Side-chain replacements in a nanobody directed at a bacterial methyltransferase

A binder at this site on a bacterial methylated-DNA–[protein]-cysteine S-methyltransferase faced a mixed chemical problem. It had to cover aromatic and aliphatic side chains on helices while accommodating the charged groups and polar loops around them.

Target sequence: MKEKSPTAERSPRWQAIYEVVARIPYGRVATYGQVAALAGYPGRARQVGYALAGMPEDLDLPWHRVINAQGEVSPRTWTKIHEFQQVLLEREGIVFKGVRLDLKCYRWEPEDS

Starting nanobody (VHH): EVQLVESGGGLVQPGGSLTLSCAASGFSPRSAIMAWYRQAPGKKRELVAGILNNGETIYMDSVKGRFTISRDNAKNSVYLQMNSLRAEDTAVYYCARILLLGGVSSDKEESWGQGTLVTVSS

Backbone model:
């Protein structure tokens, strides 16, 4: 919808990551490592973090559905965002025990076929 | 450069109302995730309300029904309407752009401005 989306649309790695994130269903989550692997960059979980941090202002992705491998919404160094993200996930029906959700219950499992 | 300037704080009696304003420059707040935080003396800074880039709003339980976050794109501003104020709402209020600093650690600065003081005193 926008007019100019300069750098993120021209980076194939970041575009692949964004396309994976866009596919995470309502009420499901994916880990940073899972998103990286699905985007074709296994082992590059940090690249997912950088891509989300650099996301164009007008791109509306479900970034809140990406969590760490422990099932937590916030690493200790991201204190501003963790309450925000947890509330968004709870509105989708995800149940937390403290700061952690059960990945066996909520992890996105893309279709195998 | 991104700048956020809060205003509108003051002294108010319990049950009163105030509207806080946050003037933004260096980015478009319509397409950004924006939030209000507050910090009372001796307490940790806490999220109060947020507005997503798609316009959805979020509130912490203690302020639901009393506070409303909104944005005015023509003025590049974000507002927090605070009604039915209570003594425990006394704090310095800060406007913030929420940055998605994914994955690992980042110390890059989400610096806080001076904020705007709200005092609710009987």
């Amino acid at each position: 919808m926008k007019e100019k989306s300069p750098t993120a649309e021209r980076s194939p790695r970041w575009q692949a990551i964004y396309e994976v994130v866009a596919r995470i269903p309502y009420g499901r989550v994916a880990t940073y490592g899972q998103v990286a692997a699905l985007a074709g960059y296994p082992g590059r979980a940090r690249q997912v973090g950088y891509a989300l941090a650099g996301m164009p202002e007008d791109l509306d992705l479900p970034w809140h559905r990406v969590i760490n491998a422990q099932g937590e919404v916030s690493p200790r160094t991201w204190t501003k965002i963790h309450e925000f993200q947890q509330v968004l996930l709870e509105r989708e029906g995800i149940v937390f025990k403290g700061v952690r959700l059960d990945l066996k219950c909520y992890r996105w499992e893309p279709e195998d076929s | 450069e991104v700048q956020l300037v809060e205003s509108g704080g003051g002294l108010v009696q319990p049950g009163g109302s105030l509207t806080l304003s946050c003037a933004a420059s260096g980015f478009s707040p319509r397409s950004a995730i924006m939030a209000w935080y507050r910090q009372a003396p001796g307490k940790k800074r806490e999220l109060v309300a947020g507005i997503l880039n798609n316009g959805e709003t979020i509130y912490m339980d203690s302020v639901k029904g009393r506070f409303t976050i909104s944005r005015d794109n023509a003025k590049n501003s974000v507002y927090l309407q605070m009604n039915s104020l209570r003594a425990e709402d006394t704090a310095v209020y800060y406007c913030a752009r929420i940055l998605l600093l994914g994955g690992v650690s980042s110390d890059k600065e989400e610096s806080w401005g001076q904020g705007t003081l709200v005092t609710v005193s009987s």

All structures were computed, and all effects on binding were predicted from those models rather than measured. Numbering runs sequentially along each chain, without an antibody scheme. Each mutant was made from, and compared with, the working design, meaning the best design up to that point.

Arg97→Phe replaced a CDR3 arginine that only grazed target Glu57. Following this replacement, the binder was predicted to bind less tightly. No reliable pose emerged, so contacts could not explain the loss.

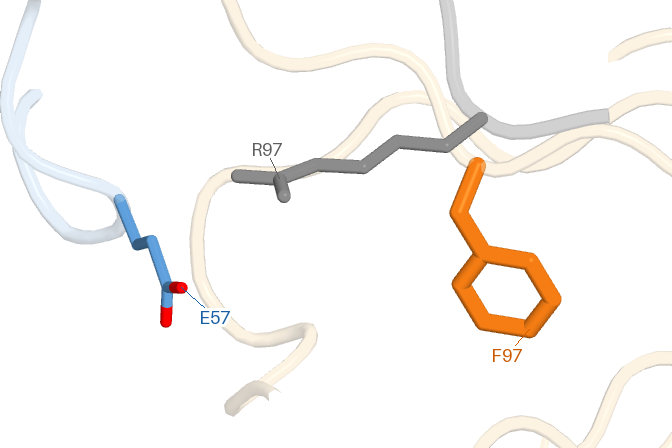
Arg97→Phe laid onto the earlier pose near target Glu57, with the old side chain gray, the new one orange and the target residue blue. Only one of the repeated predictions is pictured each time, with dashes for its possible hydrogen bonds; the description keeps to bonds found in a majority of the models.

Ile58→Asp changed a CDR2 residue that rested against target Phe84. Set against the working design, this mutant was a weaker binder in the prediction. Its placement was uncertain, but a carboxylate would plausibly be a poor partner for a nonpolar ring.

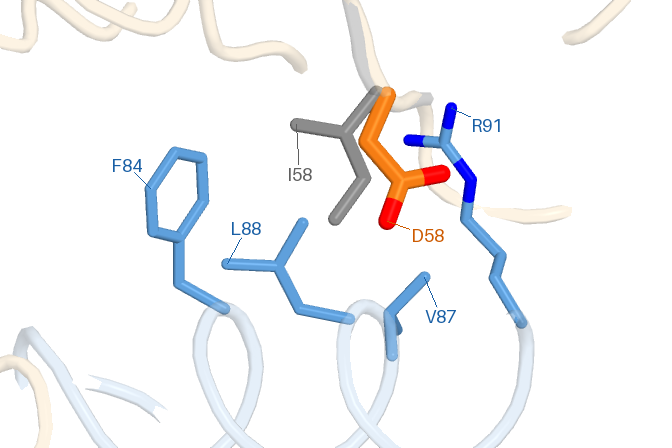
Ile58→Asp laid onto the earlier pose, with target Phe84, Val87, Leu88 and Arg91.

Gly50→Val added a branched side chain in CDR2, where glycine had lightly touched target Phe84. Modelled in complex, the mutant seemed a weaker binder. It had no dependable pose; valine may have taken space needed by the target's ring.

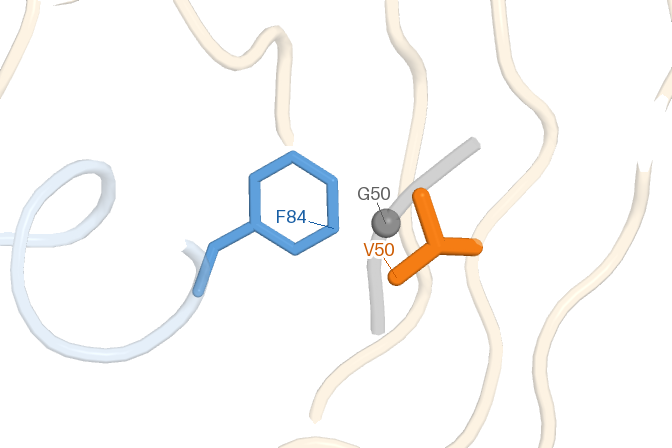
Gly50→Val beside target Phe84.

Ile58→Trp exchanged the isoleucine lying against target Phe84 for a large aromatic residue. The mutant showed reduced predicted binding, and its contacts could not be assigned. Together with the aspartate result, this suggested a preference for a nonpolar side chain of moderate size.

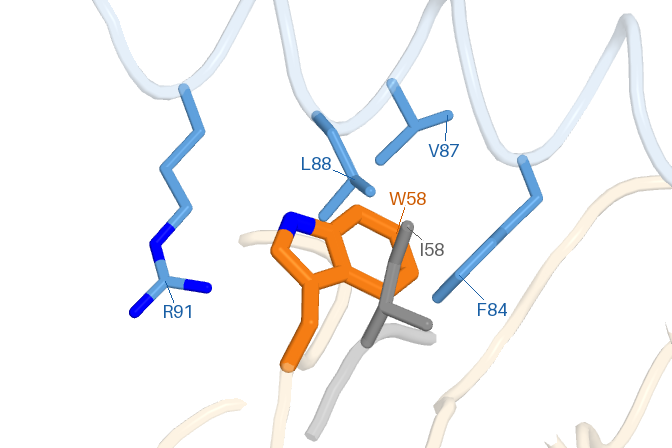
Ile58→Trp with target Phe84, Val87, Leu88 and Arg91.

Arg97→Gln removed the charge from the CDR3 residue bordering target Glu57. Predicted binding was about level, and arginine was retained. Glutamine made no steady target contact. Elsewhere, binder Ile58 met target Arg91 and the binder's Ser111 backbone hydrogen-bonded to target Lys80, while binder Leu100 left target Leu52. The charge seemed dispensable, with a flexible polar residue tolerated better than phenylalanine.

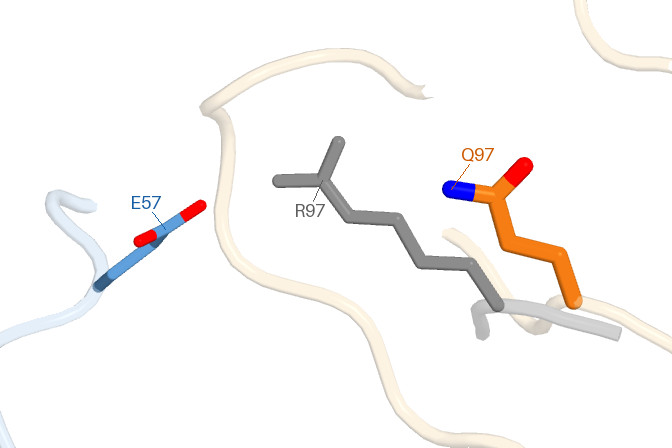
Arg97→Gln near target Glu57.

Val104→Leu lengthened a CDR3 side chain that lay against target Arg46. After this replacement the binder was expected to bind about as tightly, and valine stayed. In a shifted pose, leucine contacted target Tyr32 and hydrogen-bonded to it through the backbone. Binder Tyr37 also bonded to the backbone of target Thr79, and binder Leu100 reached target Met55. The two arrangements were apparently of similar value.

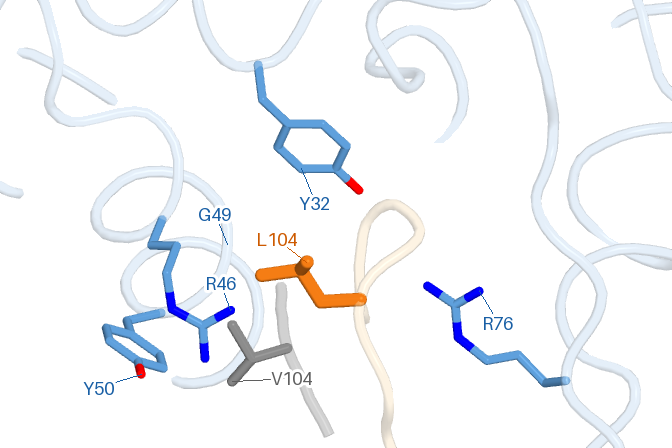
Val104→Leu, with the old binder laid onto the new pose, near target Tyr32, Arg46, Gly49 and Tyr50.

Gly102→Leu placed a side chain where CDR3 had only skimmed target Tyr32, Gly49 and Ala53. Compared with the working design, the mutant was a stronger predicted binder, and it was carried forward. The pose shifted, with leucine settling among target Tyr32, Trp63, Ile81 and Gln85, and the binder's Ser111 backbone bonding to target Lys80. The gain probably came from covering a largely nonpolar patch that glycine could not fill.

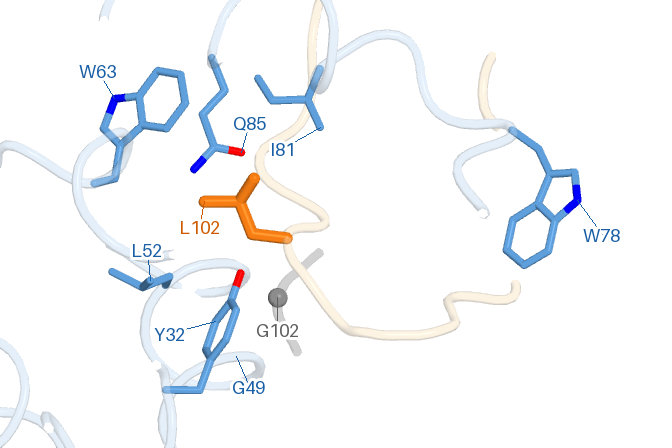
Gly102→Leu with target Tyr32, Trp63, Ile81 and Gln85.

Gly50→Tyr put an aromatic ring on the CDR2 glycine that brushed target Phe84. In the modelled complex, the mutant appeared a far weaker binder, and it could not be placed reliably. As valine had also been unfavorable, the position probably left little room for a side chain.

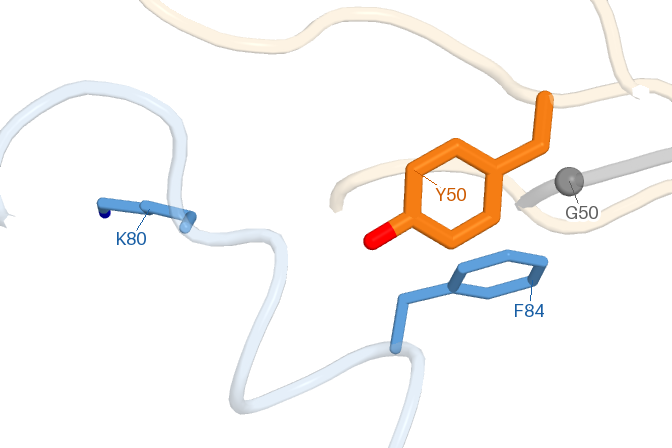
Gly50→Tyr with target Lys80 and Phe84.

Leu102→Phe enlarged the residue seated among target Tyr32, Trp63, Ile81 and Gln85. The mutant showed essentially unchanged computed binding, so leucine was kept. Phenylalanine retained target Tyr32 and Trp63 but exchanged the other partners for Gly49, Leu52 and Ala53. Binder Tyr37, Ala96 and Ser111 lost interactions with target Lys80. The patch seemed to accept either hydrophobic residue, with gains offsetting losses.

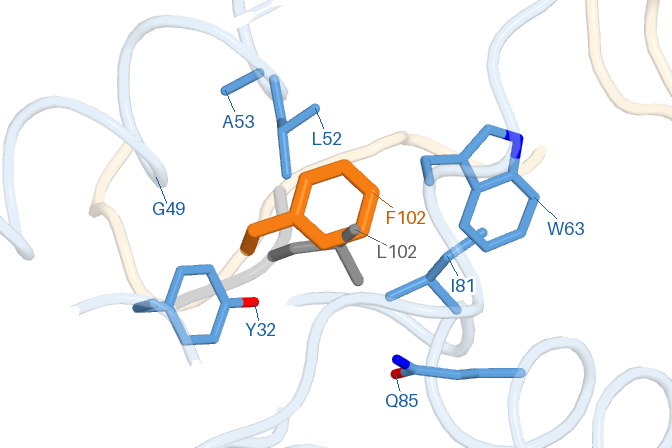
Leu102→Phe with target Tyr32, Gly49, Leu52, Ala53 and Trp63.

Leu100→Ser shortened a CDR3 residue nestled against target Trp63 and Ile81. Predicted binding was sharply down relative to the working design. No trustworthy pose was obtained, but small, polar serine presumably could not replace leucine's cover of these hydrophobic side chains.

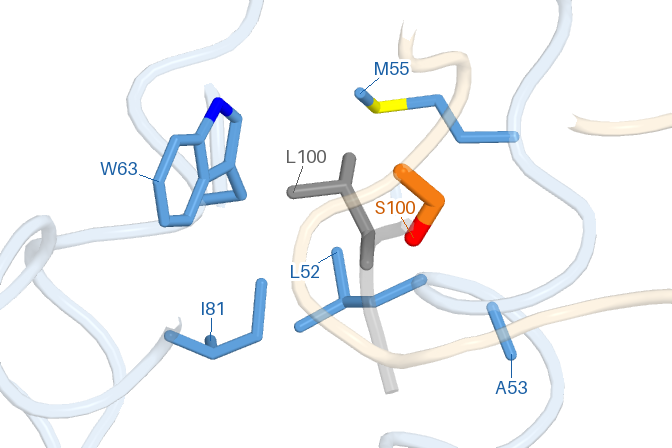
Leu100→Ser with target Leu52, Met55, Trp63 and Ile81.

Asn53→Asp introduced a negative charge in CDR2, where asparagine had marginal contact with target Glu57, Leu59 and Asp60. With this replacement, the binder was predicted to hold the target less tightly. The pose was uncertain, although repulsion from the acidic loop was a reasonable explanation.

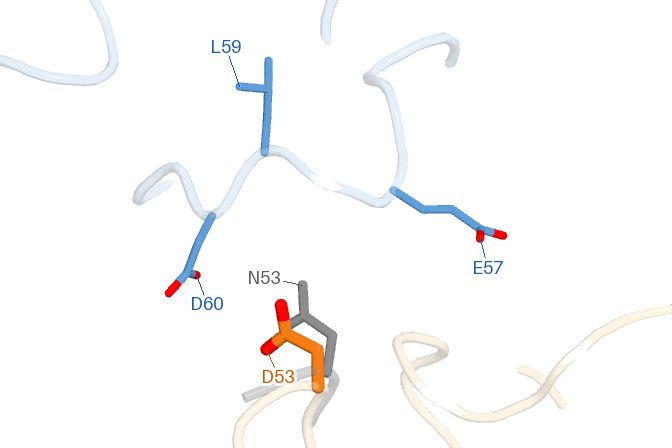
Asn53→Asp laid onto the earlier pose, with target Glu57, Leu59 and Asp60.

Asn53→Arg gave the opposite charge to the same residue at the edge of that loop. Against the working design, this mutant was computed to be a stronger binder, and it was adopted. Arginine hydrogen-bonded to the backbone of target Met55 and Pro56. Binder Tyr37 moved its hydrogen bond from the target's Lys80 backbone to Glu83, while binder Ser31 lost its bond to target Glu57 and binder Leu47 left target Glu83. Either arginine's bonds or the wider rearrangement could have contributed.

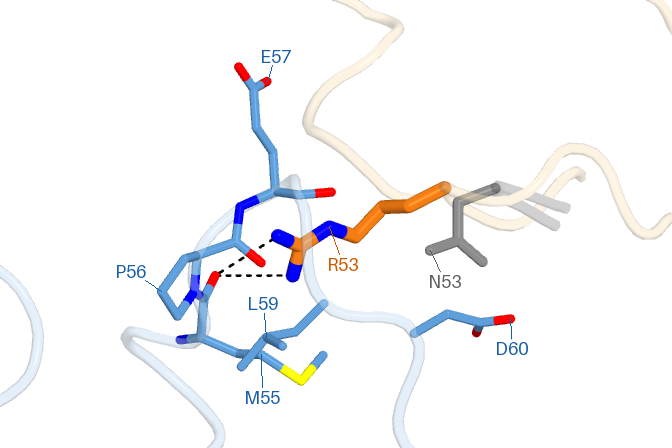
Asn53→Arg with target Met55, Pro56, Glu57 and Asp60.

Tyr59→Asp replaced a CDR2 tyrosine that scarcely reached target Arg91. Modelled with the target, the mutant seemed a weaker binder. Aspartate found no steady partner. Binder Tyr37 traded target Lys80 and Glu83 for the Thr79 backbone, binder Met60 met target Glu83 and Phe84, and binder Leu52 lost target Phe84. The tyrosine may therefore have helped position neighboring residues.

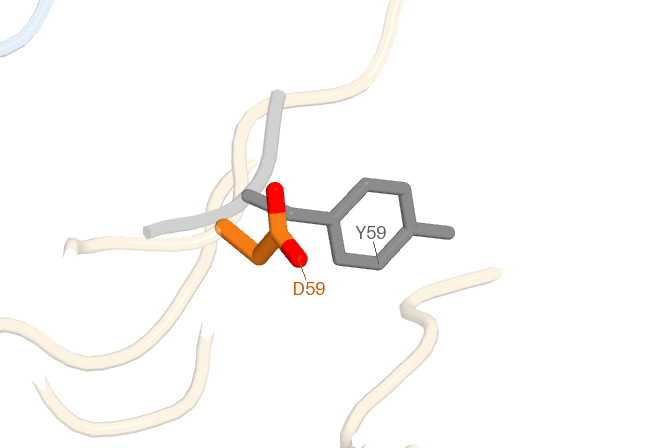
Tyr59→Asp, with no target residue close enough to be drawn.

Arg53→Gly removed the side chain that bonded to the backbone of target Met55 and Pro56. The mutant showed about the same predicted binding, and arginine remained. Glycine made no lasting target contact, so those bonds were unlikely to be the whole reason for arginine's advantage over asparagine. The contacts left that difference unexplained.

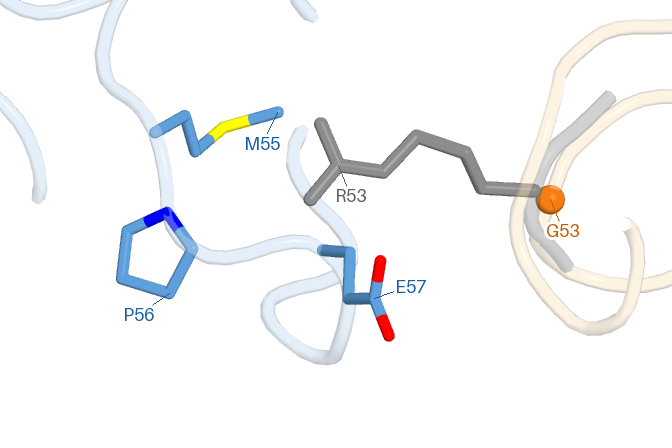
Arg53→Gly with target Met55, Pro56 and Glu57.

Ile98→Tyr altered a CDR3 residue fitted against target Lys80, Ile81 and Phe84. Computed binding fell far below that of the working design. Tyrosine kept only target Phe84, and binder Leu100 also lost target Ile81. The long, rigid ring probably disrupted a closely fitted hydrophobic cluster.

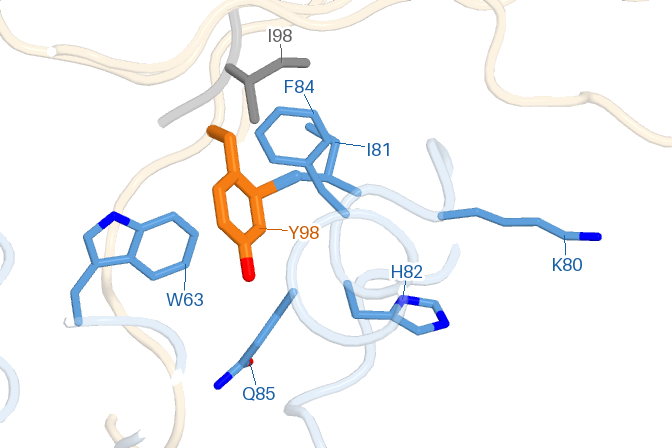
Ile98→Tyr with target Trp63, Lys80, Ile81 and Phe84.

Glu110→Asp shortened a CDR3 residue that lay along target Lys80 and hydrogen-bonded to its backbone. Following this replacement, the binder was predicted to bind far more tightly, and it became the working design. Aspartate kept that bond, touched and hydrogen-bonded to target Thr79, and formed a backbone-to-backbone bond with target Trp78. The binder's Leu99 backbone also bonded to target Thr79, and binder Leu101 met target Trp78. With the charge unchanged, the shorter side chain probably let CDR3 lie closer to this loop.

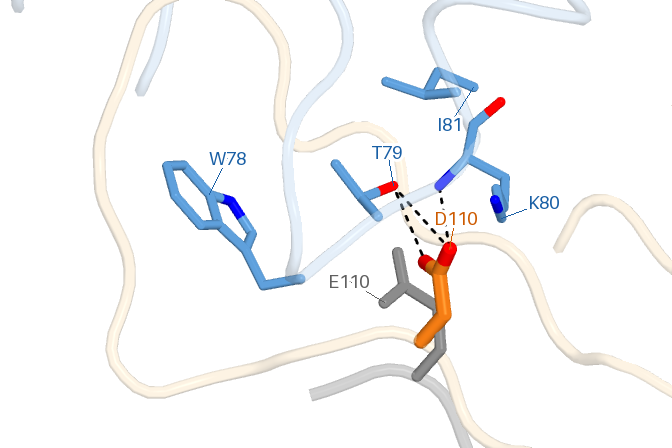
Glu110→Asp with target Trp78, Thr79, Lys80 and Ile81.

Ala35→Lys put a long, charged side chain in CDR1, where alanine sat against target Phe84. Relative to the working design, the mutant was a far weaker predicted binder. Lysine kept that contact and formed a salt bridge with target Glu83. However, binder Tyr37 lost its bond to target Glu83, binder Arg53 its bond to target Met55, and binder Ile98 its contact with target Lys80. Crowding and partial burial of charge probably outweighed the salt bridge.

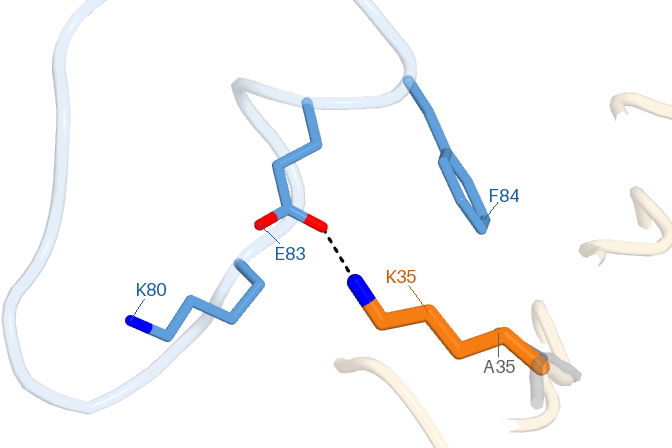
Ala35→Lys with target Lys80, Glu83 and Phe84.

The best design overall carried Asn53→Arg/Gly102→Leu/Glu110→Asp. It was predicted to bind far better than the starting nanobody, through a confidently modelled interface.

Final sequence: EVQLVESGGGLVQPGGSLTLSCAASGFSPRSAIMAWYRQAPGKKRELVAGILRNGETIYMDSVKGRFTISRDNAKNSVYLQMNSLRAEDTAVYYCARILLLLGVSSDKEDSWGQGTLVTVSS

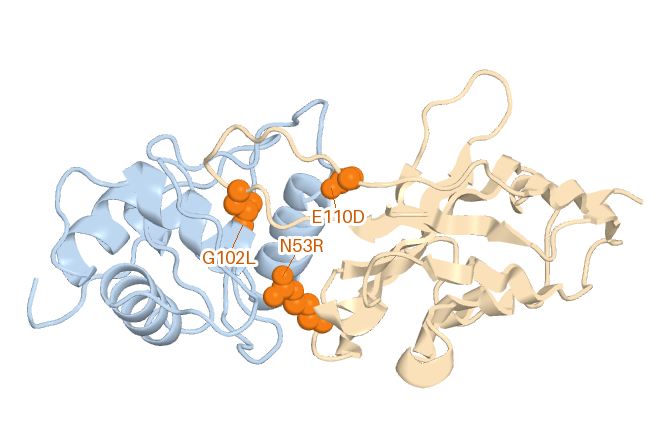
The final complex, with the target pale blue, the binder pale orange and the side chains that differ from the start as orange spheres.

The predictions favored a closely fitted hydrophobic center over target Trp63, Ile81 and Phe84. The binder supplied it through Ile33, Ile58, Ile98, Leu100 and either leucine or phenylalanine at position 102, with small Ala35 and Gly50 apparently leaving room for target Phe84. Around this center, they favored a short acidic residue at binder position 110, hydrogen-bonded to the target loop from Trp78 to Lys80, and retention of binder Tyr59. There was more latitude at binder positions 53 (arginine or glycine), 97 (arginine or glutamine) and 104 (valine or leucine). The predictions disfavored added bulk or charge beside target Phe84, aromatic residues at binder positions 97 and 98, a small polar residue at position 100, and aspartate facing the acidic loop that bears target Glu57 and Asp60.